# Reading a minibinder's interface with a mycobacterial Aha1-like protein

The surface this binder covers is built from helices, strands and loops, and it mixes aromatic side chains and methionines with several acidic residues. It belongs to an Activator of Hsp90 ATPase homologue 1/2-like C-terminal domain-containing protein from Mycobacteriales. Every structure here, and every gain, loss or tie, is a computational estimate rather than a measurement.

Target sequence: MTNTAREHLGQIQRDGDLVGIRYERVLRHPVAKVWRALTESDSLRQWFPTDIAGFGRPGADLTFTFWPETVEYATDEMGMTGLPPVLHGELVTWNPPHELEFRWDTERLHYVLTPDGDGTVLVFTVWLGAAPDVSGVEDPAAGYHVCLDRLAAALDAEPVGMPPASEVHALERRYADAFGSSHV

Starting binder, a helical minibinder of 93 residues: MDLRRRDFSSPWDLLEYARREGGGDDEAIDQMEKLLRSFERRRDDRRGRRFRFFAFFAFKLFAYYLRENGFSVDREMLSSFFKRVLMYLFFMR

Each round edits the template, meaning the best design so far, and is judged against it. All edited residues belong to the binder.

## The binder's third and fourth helices

A colleague expects K83→V to bind more poorly than the template; do the predictions agree? They do: binding is predicted to weaken, and the variant cannot be placed on the target with confidence. In the fourth helix, K83 lies against target L87 and W104, hydrogen-bonds to the W104 backbone and forms a salt bridge with target E107. Lysine offers a long greasy stem with a charged tip, and the short, uncharged valine probably can replace neither. The template keeps K83.

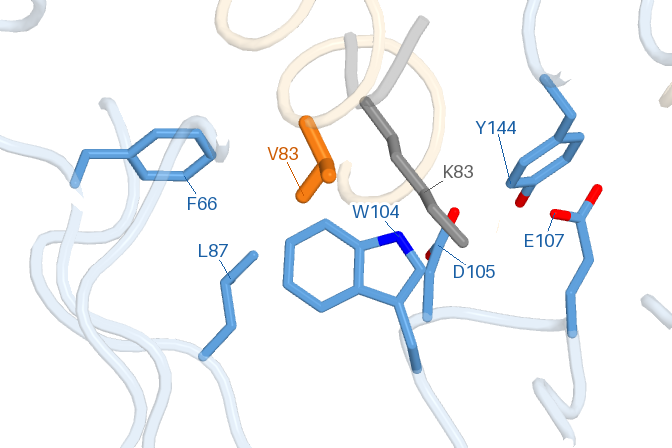
K83→V near target L87, W104 and E107, with the old side chain gray, the new one orange and target residues blue. These views use one predicted model apiece and draw its polar contacts as dashes; some don't hold up in repeat predictions, and the text doesn't count them.

After Y64→F + F91→L, is the binder predicted to bind more or less avidly? More avidly, it seems, and this becomes the template. In the third helix, Y64 touches target G136, while F64, lacking the hydroxyl, also meets S135. In the fourth, L91 keeps the old ring's contacts with target G143, V146 and C147 but not R150, so a smaller hydrophobic side chain appears sufficient there. Elsewhere, binder K60 gains a salt bridge with target D139 and binder R50 a hydrogen bond to target Y73. Neither edit can be credited separately.

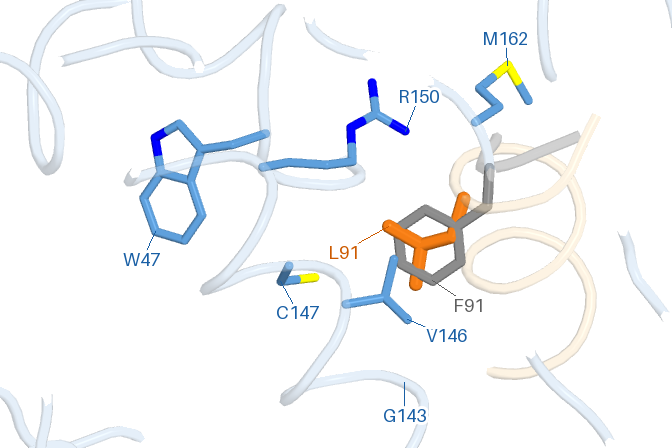
F91→L beside target G143, V146, C147 and R150.

True or false: F64→L weakens predicted binding. False; the estimate barely shifts. Leucine still rests on target G136, though it gives up the ring's contact with S135. This loop offers mostly backbone and small side chains, so it may not demand an exact shape. The template keeps F64.

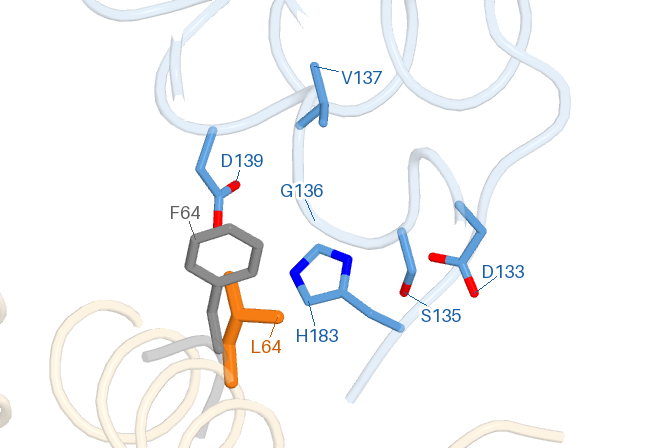
F64→L beside target S135, G136 and V137.

Is a colleague right to think that A55→L binds more poorly than the template? No, predicted binding is comparable. Neither alanine nor leucine at this third-helix position makes a lasting contact with the target, so the added bulk presumably has nothing to grip. Binder K83 picks up a salt bridge with target D105, without evident benefit. The edit is not kept.

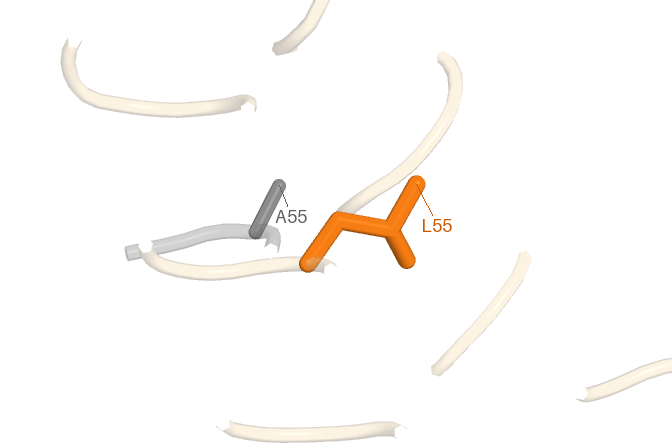
A55→L, with no target residue near enough to be drawn.

## The C-terminal end and the second helix

Does F90→S + M92→F bind more or less avidly in the model? Far less avidly, and no reliable pose emerges. Near the end of the fourth helix, F90 nestles among target W47, F48, P49, W67 and R150, while M92 touches target A165 and V168. A small, polar serine would leave that largely aromatic pocket unfilled. This is the likelier cause, although a rigid ring at 92 could also interfere. Both edits are dropped.

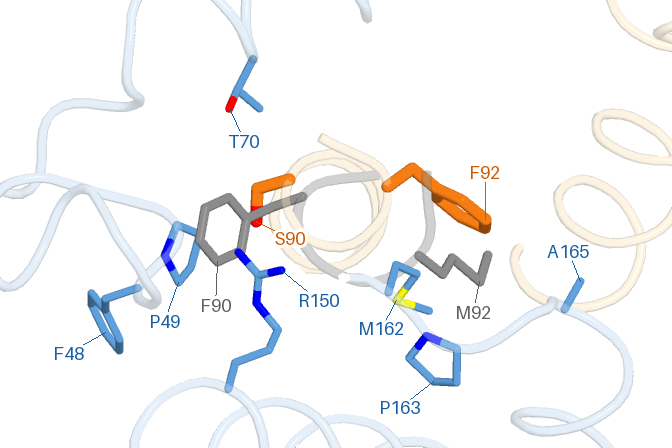
F90→S + M92→F near target F48, P49, R150 and A165.

True or false: L35→Q + L89→G gives a weaker predicted binder. True, and by a wide margin, with no trustworthy placement on the target. L35, in the second helix, lies against target M80, and L89 against target Y73 and A74. Glutamine brings a polar group to a greasy contact, while glycine removes a side chain and tends to destabilize helices. Either could account for the loss, and the template keeps both leucines.

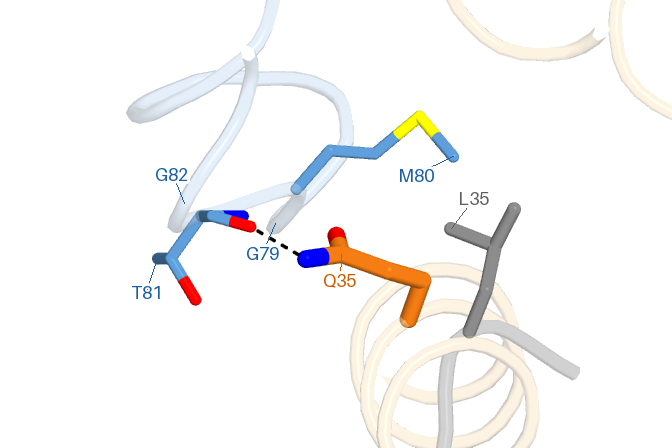
L35→Q beside target G79, M80 and T81.

A colleague suspects that R42→L + Y88→R + R93→Q binds more poorly than the template; is that so? No, it is predicted to bind more strongly and becomes the template. In the second helix, R42 hydrogen-bonds to the backbone of target D76 and E77, whereas L42 makes a hydrophobic contact with target M78. In the fourth, Y88 touches the backbone of target D139 through a hydrogen bond, whereas R88 pairs with the negative charge of target E172. At the C-terminus, R93 rests on target Y73 and M162, whereas Q93 hydrogen-bonds to target T70 and the E69 backbone. Each new side chain suits its partner, but this round cannot divide the gain among them.

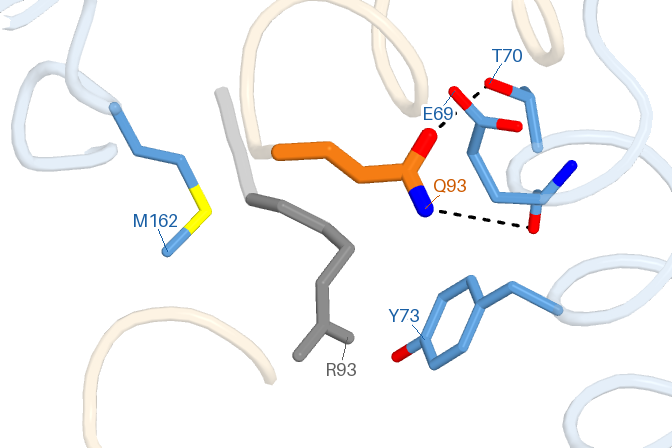
R93→Q among target E69, T70, Y73 and M162.

With F51→I + L91→A, is binding expected to be more or less avid? Much less avid, and the model finds no convincing pose. In the template, the third helix's F51 leans on target Y73, and L91 covers target G143 and V146. Glycine leaves a hollow in the target's helix that leucine or phenylalanine can fill, but alanine is probably too short. The smaller, branched isoleucine at 51 may contribute too. Neither edit is carried forward.

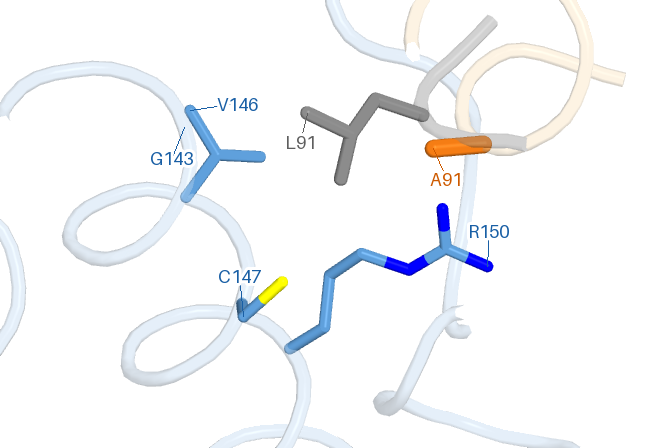
L91→A facing target G143, V146, C147 and R150, with the variant laid onto the earlier design's pose.

## Arginines along the interface

True or false: R50→L + L86→E lowers predicted binding. True, and the binder also settles into a different pose. R50, in the third helix, touches target M162 in the template, while L50 meets target Y73, A74 and M78 in the new arrangement. L86 rests on target F66, but E86 finds no stable partner. A carboxylate is a poor match for an aromatic face and may drive the shift, though neither edit is tested alone. The template stands.

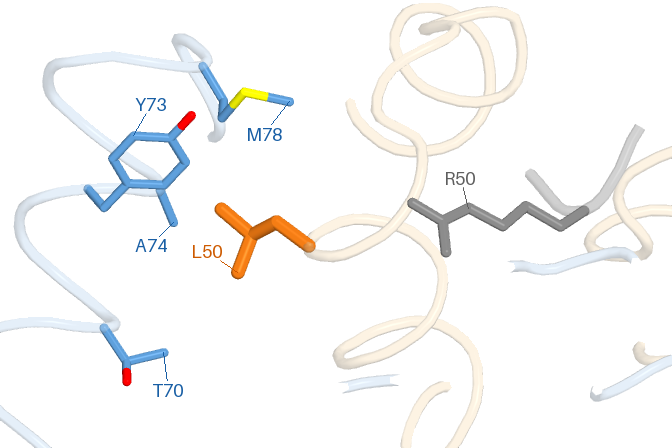
R50→L near target Y73, A74 and M78, with the old binder laid onto the new pose.

Should we believe a colleague who says R41→E + R47→W + R50→K binds more poorly than the template? Yes, predicted binding falls sharply, and the edits are discarded. Position 41, in the second helix, has no consistent target contact before or after. R47, in a loop, forms a salt bridge with target E77, which W47 merely lies against. K50 trades the contact with target M162 for a hydrogen bond to target Y73. Binder Q31 and S38 also lose hydrogen bonds to the target's backbone. Removing positive charge opposite an acidic target may hurt, but the contacts do not fully explain so large a drop.

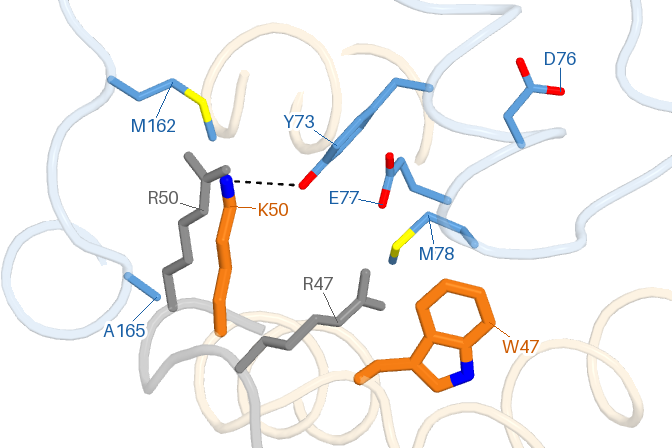
R50→K + R47→W near target Y73, E77 and M162.

Does R88→H make predicted binding more or less avid? Less avid, it seems, so R88 stays. The arginine forms a salt bridge with target E172, while histidine only grazes target V168 and E172. Histidine is shorter and mostly uncharged at neutral pH. Because this edit comes alone, it suggests that arginine's reach and charge matter here.

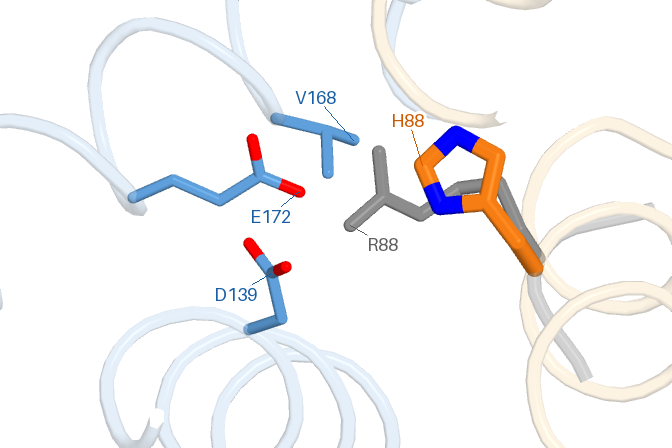
R88→H near target D139, V168 and E172.

## The target's strands and neighbouring loops

True or false: L61→M + R84→H makes the binder weaker in the model. False; it is predicted to be stronger and becomes the template. In the third helix, L61 only brushes target D139, whereas the longer, flexible M61 lies against both D139 and P140. In the fourth, R84 forms a salt bridge with target E107. H84 hydrogen-bonds to that glutamate instead and fits its ring against target P140 and Y144. Closer packing may outweigh the lost charge pair, especially with binder K83 still serving E107, but the two edits' shares are unknown.

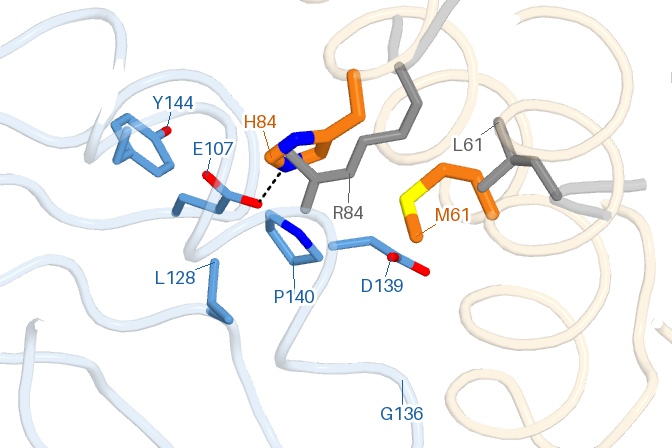
R84→H + L61→M around target E107, D139, P140 and Y144.

A colleague thinks E68→R binds more poorly than the template; what does the model say? It predicts stronger binding, and the edit joins the template. E68, in the third helix, touches target A130. R68 lies against target A131 and hydrogen-bonds to the backbone of target L128. Arginine can donate a hydrogen bond to a backbone carbonyl, which a charged glutamate cannot, and this plausibly explains the gain.

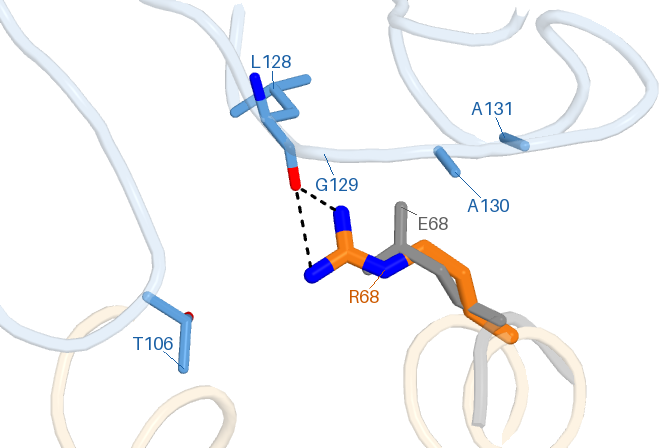
E68→R beside target L128, A130 and A131.

After F51→A + F64→Y, is predicted binding more or less avid? Apparently neither, and the template is unchanged. F51 now rests on target M78, which A51 hardly reaches. Y64 meets the same target residues as F64, namely S135, G136 and V137. Unless the edits offset each other, neither the ring at 51 nor the hydroxyl at 64 matters much. In hindsight, that points toward position 91 in both earlier pairs involving it, without proving the case.

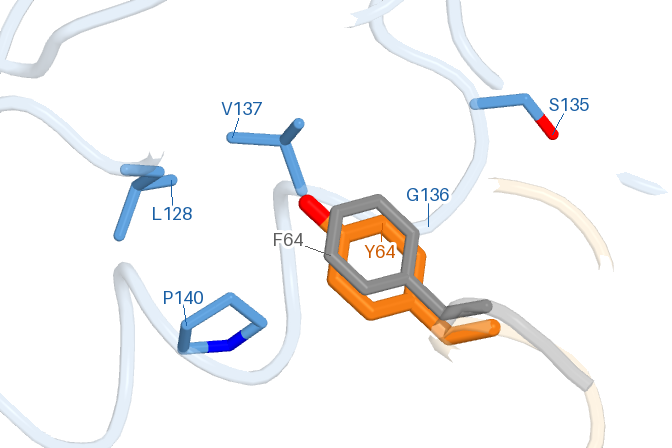
F64→Y beside target S135, G136 and V137.

True or false: F39→W weakens predicted binding. False; the estimate stays about level. In the second helix, both rings lie against target M80, and tryptophan adds a hydrogen bond to the backbone of target M78. That bond may simply replace one to water, leaving little net gain. The template keeps F39.

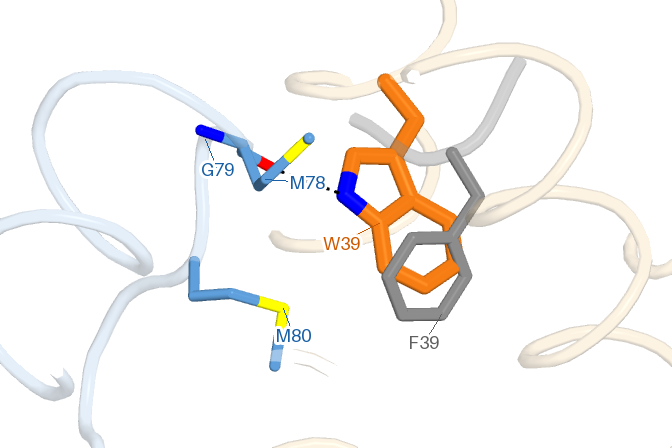
F39→W beside target M78, G79 and M80.

## The whole interface

The best design carries R42→L + L61→M + Y64→F + E68→R + R84→H + Y88→R + F91→L + R93→Q. It is predicted to bind far better than the starting binder, with a confidently modelled interface.

Final sequence: MDLRRRDFSSPWDLLEYARREGGGDDEAIDQMEKLLRSFERLRDDRRGRRFRFFAFFAFKMFAFYLRRNGFSVDREMLSSFFKHVLMRLFLMQ

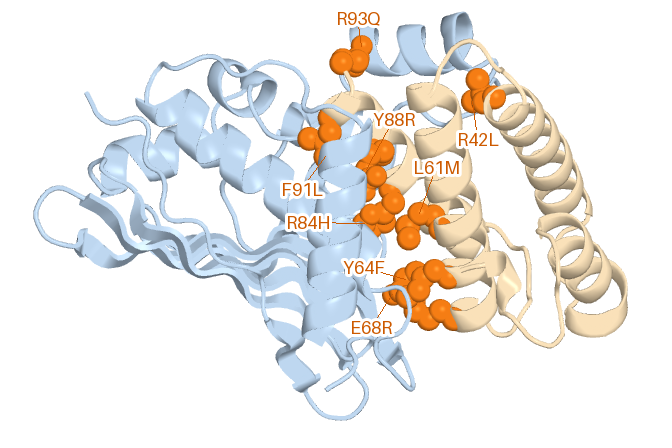
The final complex, with the target pale blue, the binder pale orange and side chains that differ from the start as orange spheres.

The predictions favor a hydrophobic core centred on the binder's fourth helix. Binder F90 fills the pocket of target W47, F48, P49 and W67, L86 covers target F66, L89 meets target Y73 and A74, and L91 lies over target G143 and V146. Binder L35, F39 and L42 cover target M78 and M80. Designs that make positions 86, 89, 90 or 91 tiny or polar fare worse, though each such edit comes with another.

Single edits give the clearest support for long, positive side chains: binder K83 toward target W104 and E107, R88 toward target E172, and R68 toward the target's L128 backbone. As parts of combined edits, the predictions also favor binder M61 and H84 around target P140, and binder Q93 at target E69 and T70. Binder positions 39, 55 and 64 tolerate the replacements tried, as 51 seems to tolerate alanine. The changes to avoid, by these estimates, are shortening and neutralizing 83 or 88, hollowing out the hydrophobic core, and stripping positive charge from around binder positions 41 and 47.